# Mutations in a minibinder against a Synergistota universal stress protein

Target, a universal stress protein from Synergistota: MDFTEGVINMPKKMLVAVDLSKLGESVVRYGVSLSKRLDIEATFLHVIPYIWRGYEPWLPPEINQEVQEIAQKKLSYYLKKAQEQGGYQELPPHKVEILFGEPGEQIIEYAKKESMDLIVLGYKGHSALENIIVGSTASKVARYAPCSVLIYRPGHEPI

Starting binder, 65 residues: QKYLDEDDEIDDFVLKRMLQGLEELRKQGKDPEILEEMKRFIEEFAKEHPGSKELYEIVKKVLSQ

Structure prediction before any mutation:
Amino acid sequence: MDFTEGVINMPKKMLVAVDLSKLGESVVRYGVSLSKRLDIEATFLHVIPYIWRGYEPWLPPEINQEVQEIAQKKLSYYLKKAQEQGGYQELPPHKVEILFGEPGEQIIEYAKKESMDLIVLGYKGHSALENIIVGSTASKVARYAPCSVLIYRPGHEPI
Amino acid sequence: QKYLDEDDEIDDFVLKRMLQGLEELRKQGKDPEILEEMKRFIEEFAKEHPGSKELYEIVKKVLSQ
Repeated sequence: MDFTEGVINMPKKMLVAVDLSKLGESVVRYGVSLSKRLDIEATFLHVIPYIWRGYEPWLPPEINQEVQEIAQKKLSYYLKKAQEQGGYQELPPHKVEILFGEPGEQIIEYAKKESMDLIVLGYKGHSALENIIVGSTASKVARYAPCSVLIYRPGHEPI
Repeated sequence: QKYLDEDDEIDDFVLKRMLQGLEELRKQGKDPEILEEMKRFIEEFAKEHPGSKELYEIVKKVLSQ
């Protein structure tokens, strides 16, 4: 606890919201770099859109666990790549979270629940047109987040 | 559009599980009406979440049987 800040001095936390695209890999790399440079704990979060809702009778009961394992492996792969590309001996302290639901809602609710100080996410999602449209998730989070939001644009790092 | 295809890994997995389930119901001798209803759900899902091009062609072939 930093004694010089007085009455309330909570460790800073950031939420790095990641889709599983190549842009998401860049967001993970930036998040790892930022966590290390700012000495801030990062939670890397992916939200699986629940695209098979309503189709459950036609799917095995373990489908959610299986899909979560796929997402976890890919996010872990991105973290490993970020470590290698940054030349780090160890990743900085971090958490990995996989949630189901509407991405914008889950990101906002998680940030509230965990008292996040910063949200980092890419400027476009899976379906966004390059250089024209901020993704719908990024727009929603920027509008309704309980904290500051950094909309990351690869190649244009603010810090 | 290779980055978008890489984002379809979950779609591919779910579609493959639906096709597997359809085949299992066929082997069990389930009512043809149930099989046709399942085919319709798979078709609807694949239109919204087509996955990889190769898998989508397999889906179309299976659903035409």

The target site combines helical residues (Trp58, Ile63, Glu66, Val67, Ile70, Ala71, Lys74), loop residues (Asp19, Leu20, Ile51, Trp52, Tyr55, Leu59, Pro60) and the strand residue Ile48. The binder meets this largely hydrophobic surface mainly with its first two helices. No binder here has been made or assayed; all structures and binding effects are computed.

Mutations and the positions they replace belong to the binder; the residues they contact belong to the target.

## 1. M38L and F45Y

In helix 2, Met38 rests on Trp58, while Phe45 covers Ile51, Trp52 and Tyr55. After both mutations, the binder is predicted to hold the target more loosely than the starting design does, and they are dropped. No reliable pose emerges. The added hydroxyl may suit the hydrophobic patch poorly, but neither mutation is isolated.

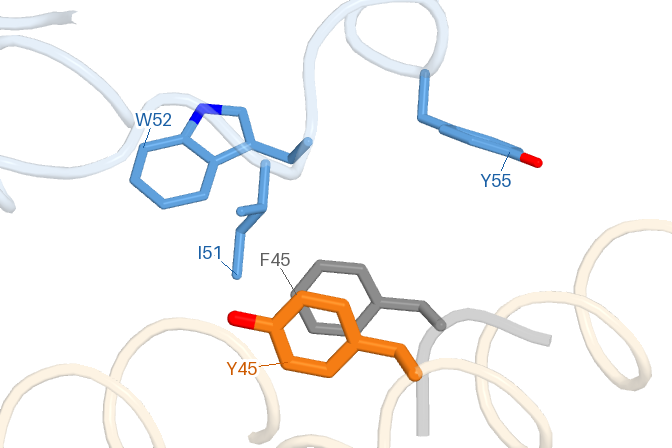
F45Y beside target Ile51, Trp52 and Tyr55, with the old side chain gray, the new one orange and target residues blue. Each close-up shows one of several predicted models, with close polar atoms joined by dashes; only those that persist from model to model count as bonds in the text.

## 2. I10V and F45A

Ile10, in helix 1, contacts Val67, and Phe45 lies on Ile51, Trp52 and Tyr55. Predicted binding is essentially unchanged, so the starting design stays. The pose shifts: Val10 meets Ile70 and Ala71, Ala45 only grazes Ile51, and binder Glu9 loses its salt bridge to Lys74. New contacts, including binder Met18 on Ile51, may offset the losses.

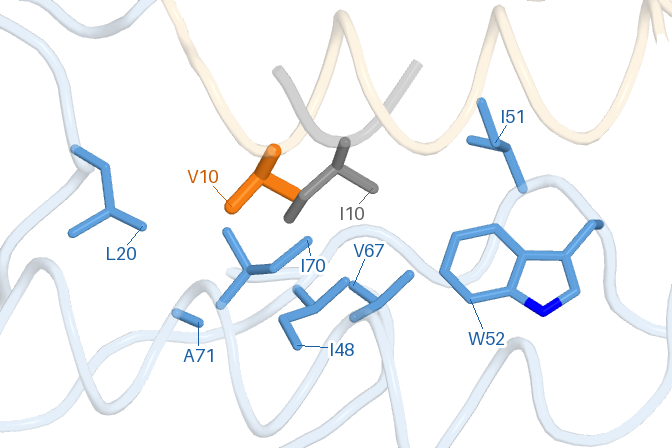
I10V with target residues including Val67, Ile70 and Ala71.

## 3. E6I

Glu6, early in helix 1, makes a backbone hydrogen bond to Lys74. Relative to the starting design, E6I strengthens the predicted association and is carried forward. Ile6 packs against Leu20 and Lys74, and binder Leu4 now makes a backbone hydrogen bond to Lys74. A branched hydrocarbon probably suits the leucine and the lysine's aliphatic stem better than a carboxylate does.

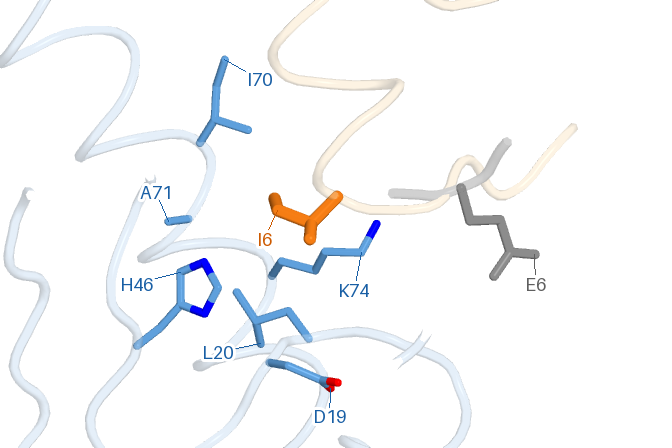
E6I near target Leu20, Ile70, Ala71 and Lys74, with the old binder superimposed on the new pose.

## 4. V14I and F41A

Val14 in helix 1 touches Trp52 and Leu59; Phe41 in helix 2 touches Tyr55 and Trp58. In the model, the pair makes the binder stickier toward the target, and both are kept. Ile14 additionally reaches Ile63, while Ala41 retains both aromatic partners. Fuller packing at 14 or less crowding at 41 could be responsible.

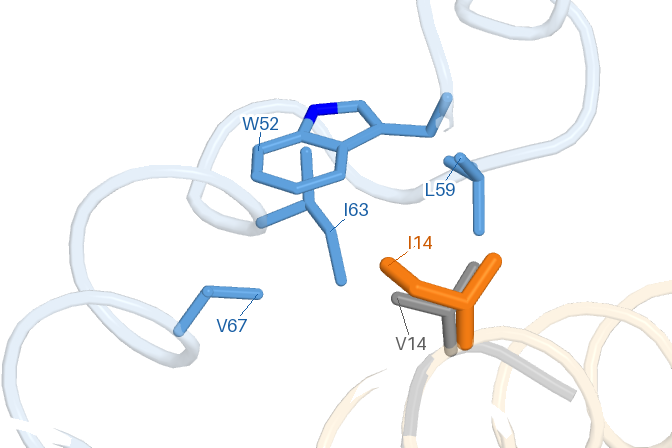
V14I among target Trp52, Leu59, Ile63 and Val67.

## 5. E37T and A41P

Both positions lie in helix 2, Glu37 against Trp58 and Ala41 against Tyr55 and Trp58. The variant is expected to grip less tightly than the best design so far and is set aside. Pro41 keeps both partners, but Thr37 makes no lasting contact and binder Ile34 leaves Trp58. Proline lacks a backbone amide hydrogen and threonine favors helices only weakly, so either may disturb the helix.

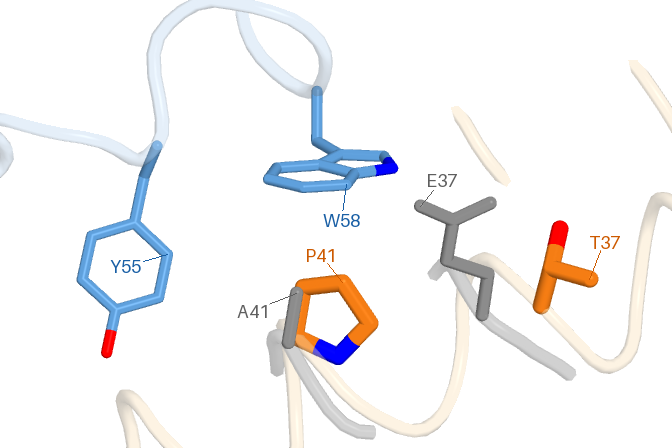
A41P and E37T beside target Tyr55 and Trp58.

## 6. R17Y and F45V

Arg17, in helix 1, lies against Pro60 and Ile63 and forms salt bridges with Glu62 and Glu66. Phe45 covers Ile51, Trp52 and Tyr55. Computed binding falls sharply, and neither mutation is kept. Tyr17 contacts Leu59 and Pro60 without the salt bridges, and Val45 retains only Tyr55. Because a small residue at 45 is tolerated in variant 2, the lost charge is the likelier cause.

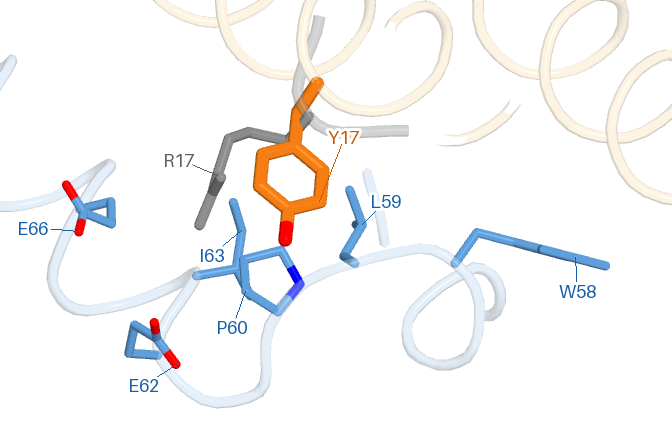
R17Y with target residues including Leu59, Pro60, Glu62 and Glu66.

## 7. I10G, R17A and M18F

Along helix 1, Ile10 now touches Ile48 and Val67, Arg17 pairs with Glu62 and Glu66, and Met18 rests on Tyr55 and Leu59. Together, the mutations greatly weaken the predicted association and are discarded. The binder docks differently, with Gly10 making a backbone hydrogen bond to Lys74, Ala17 brushing Trp52, Ile63 and Val67, and Phe18 on Ile51 and Trp52. Removing both hydrophobic bulk and a charge plausibly unseats the helix.

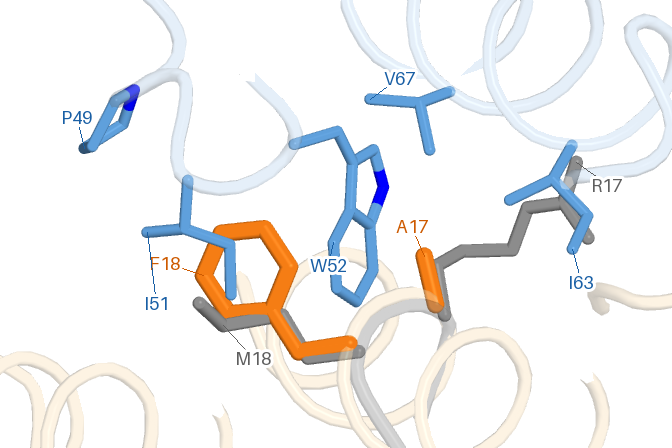
R17A and M18F near target Ile51, Trp52, Ile63 and Val67, with the old binder superimposed on the new pose.

## 8. E44D

Glu44, in helix 2, only skims Tyr55. E44D leaves the modelled binder about as sticky as before and is not adopted. Asp44 is equally peripheral, which probably explains why shortening the acid matters so little.

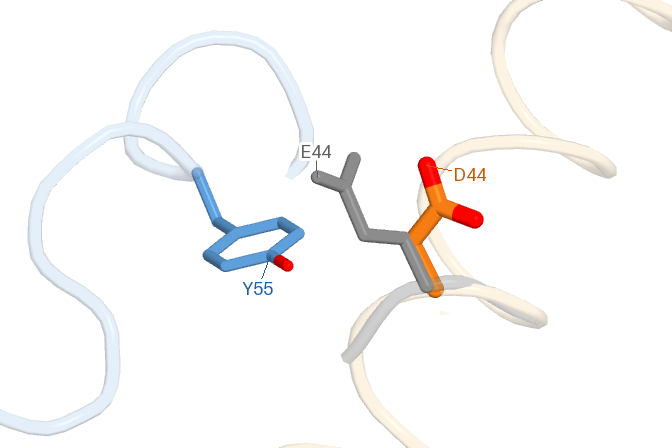
E44D beside target Tyr55.

## 9. E9P, I34M and E44K

Glu9 in helix 1 contacts Ile70 and forms a salt bridge with Lys74; in helix 2, Ile34 touches Trp58 and Glu44 skims Tyr55. The predicted hold is about as tight as that of the best design so far, which stays. Pro9 and Lys44 make only glancing contacts, Met34 makes no steady one, and binder Ile6 leaves Leu20. Two gains may compensate: binder Asp11 meets Ile51, and binder Glu48 hydrogen-bonds to Tyr55.

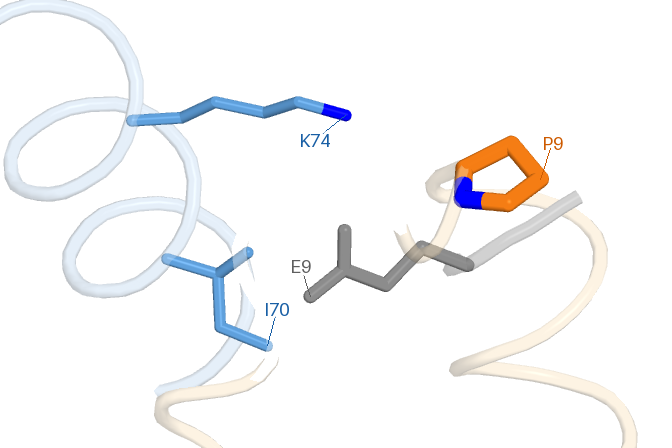
E9P near target Ile70 and Lys74.

## 10. L25M

Leu25, in helix 1, has no consistent target contact. Computed binding is about the same after L25M, which is not retained. Met25 reaches Trp58 while binder Ile34 loses it, suggesting an even exchange of hydrophobic contacts.

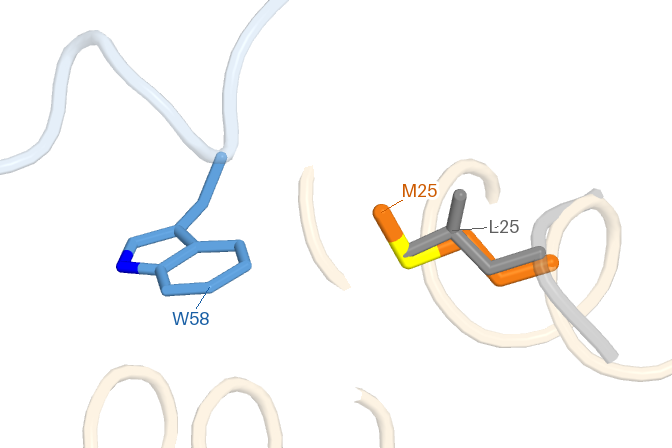
L25M beside target Trp58.

## 11. I10L and E44T

Ile10 sits on Ile48 and Val67, and Glu44 lies at the edge of Tyr55. The pair does not appreciably alter the predicted association and is not kept. Leu10 contacts Pro49, Ile51, Trp52 and Val67, while Thr44 stays marginal. Binder Glu48 gains a hydrogen bond to Tyr55, and binder Glu9 leaves Ile70. Position 10 seems to accept several aliphatic shapes.

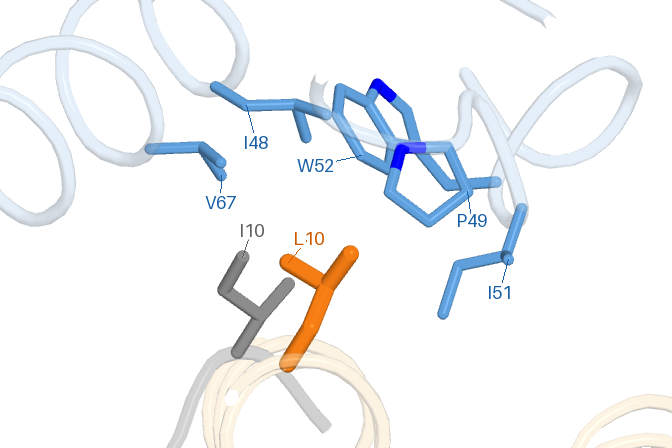
I10L among target Ile48, Pro49, Ile51, Trp52 and Val67.

## 12. I10R, R17K and F45H

Ile10 and Phe45 occupy hydrophobic patches around Val67 and Trp52, respectively, and Arg17 pairs with Glu62 and Glu66. The modelled variant is far less sticky and is dropped. No dependable pose is found, so contacts cannot explain the result. Polar groups at both hydrophobic patches may be costly, and lysine may replace arginine imperfectly.

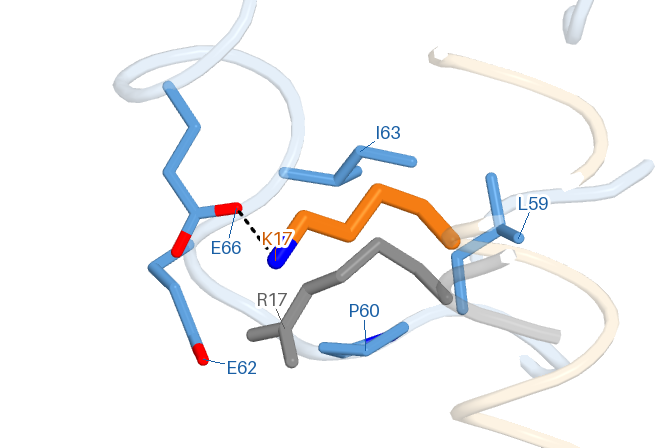
R17K with target Leu59, Pro60, Glu62, Ile63 and Glu66.

## 13. K27R

Lys27, in helix 1, makes no persistent target contact. With K27R, the binder is predicted to hold on about as tightly, and the lysine stays. Arg27 is also away from the interface. Binder Arg17 loses its salt bridge to Glu62, suggesting that this pairing is dispensable.

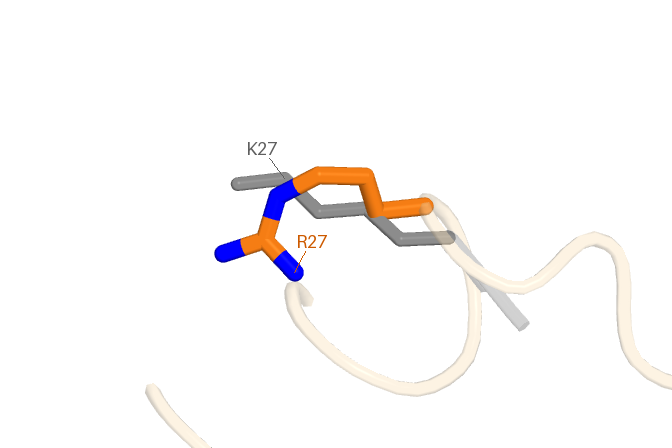
K27R, with no target residue near enough to draw.

## 14. I14V and Y56K

Ile14 contacts Trp52, Leu59 and Ile63, whereas Tyr56 in helix 3 has no steady partner on the target. Predicted binding is little changed, and neither mutation is adopted. Val14 loses Ile63, and Lys56 remains off the interface. This hints that F41A contributes to the gain in variant 4, although Y56K confounds the comparison.

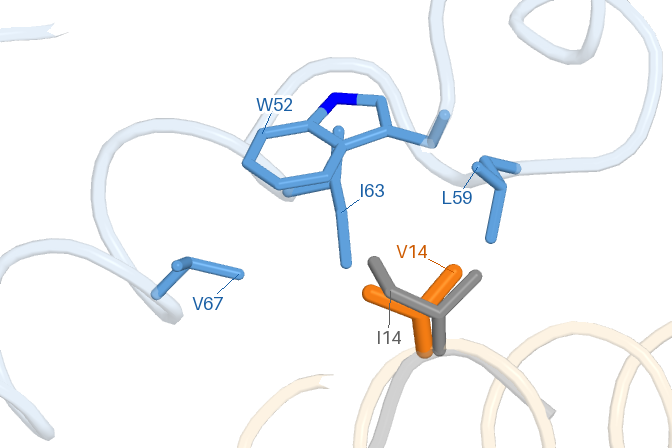
I14V among target Trp52, Leu59, Ile63 and Val67.

## 15. E23Q

Glu23, in helix 1, does not engage the target steadily. E23Q leaves the computed association much as it is and is not carried forward. Gln23 makes no stable contact either, so the charge here appears unimportant.

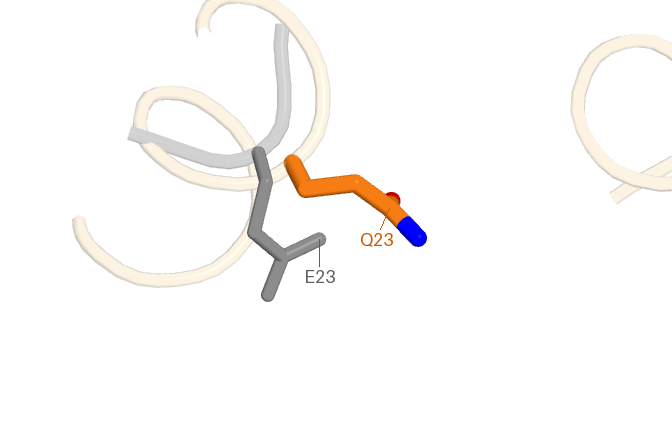
E23Q, with no target residue in drawing range.

## 16. F13H, G21R and M38L

In helix 1, Phe13 spans Ile63, Glu66, Val67 and Ile70, and Gly21 has no steady contact. Met38 in helix 2 rests on Trp58. The three mutations make the binder stickier in the model, and all are kept. His13 hydrogen-bonds to Glu66 and packs against it and Ile70, while Arg21 and Leu38 both lie on Trp58. A polar partner for the glutamate and fuller coverage of the indole may each help, but their shares are unresolved.

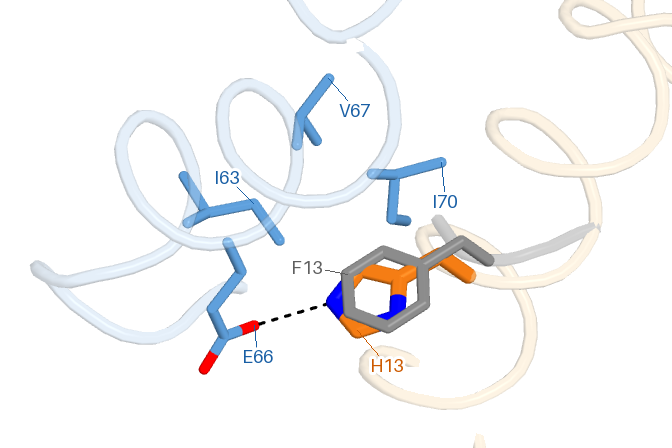
F13H with target Ile63, Glu66, Val67 and Ile70.

## 17. L38Y

Leu38 sits against Trp58. After L38Y, the binder is expected to hold the target more loosely than the best design so far, and leucine stays. Tyr38 still touches Trp58, but binder Met18, Arg21 and Ile34 all lose it. The bulky ring probably keeps these neighbors from closing around the tryptophan.

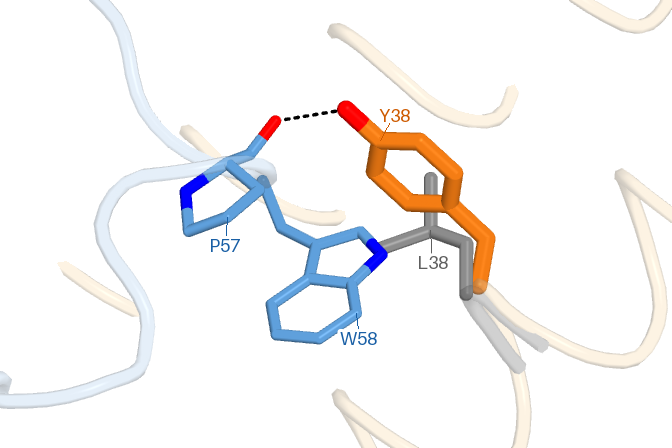
L38Y beside target Pro57 and Trp58.

## The final design and what the target favors

Variant 16 is the best design overall, carrying E6I, F13H, V14I, G21R, M38L and F41A. Its interface is confidently modelled, and it is predicted to bind far better than the starting design.

Final sequence: QKYLDIDDEIDDHILKRMLQRLEELRKQGKDPEILEELKRAIEEFAKEHPGSKELYEIVKKVLSQ

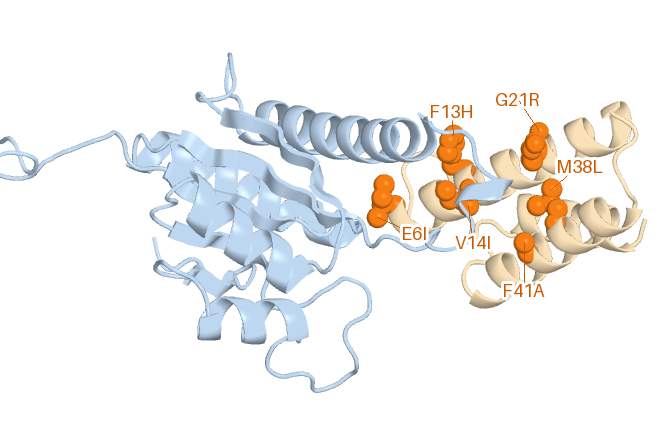
The final complex, with the target pale blue, the binder pale orange and side chains that differ from the start as orange spheres.

The predictions favor an aliphatic face on helix 1: isoleucine at 6 against target Leu20 and Lys74, the one gain isolated to a single mutation, and branched hydrophobic residues at 10 and 14 against Val67, Trp52 and Leu59. Beside this face, they favor Arg17 and His13 as partners for target Glu66. Every replacement of Arg17 comes with a large predicted loss, though always alongside other mutations.

Target Trp58 appears best enclosed by several side chains, namely binder Met18, Arg21, Ile34, Glu37 and Leu38. Alanine suffices at 41, and Phe45 covers target Ile51, Trp52 and Tyr55, although a shifted pose can do without it. The substitutions at binder positions 23, 25, 27, 44 and 56 offer little.

The predictions argue against tyrosine at 38 and, less directly, against proline at 41, glycine or arginine at 10, and polar rings at 45.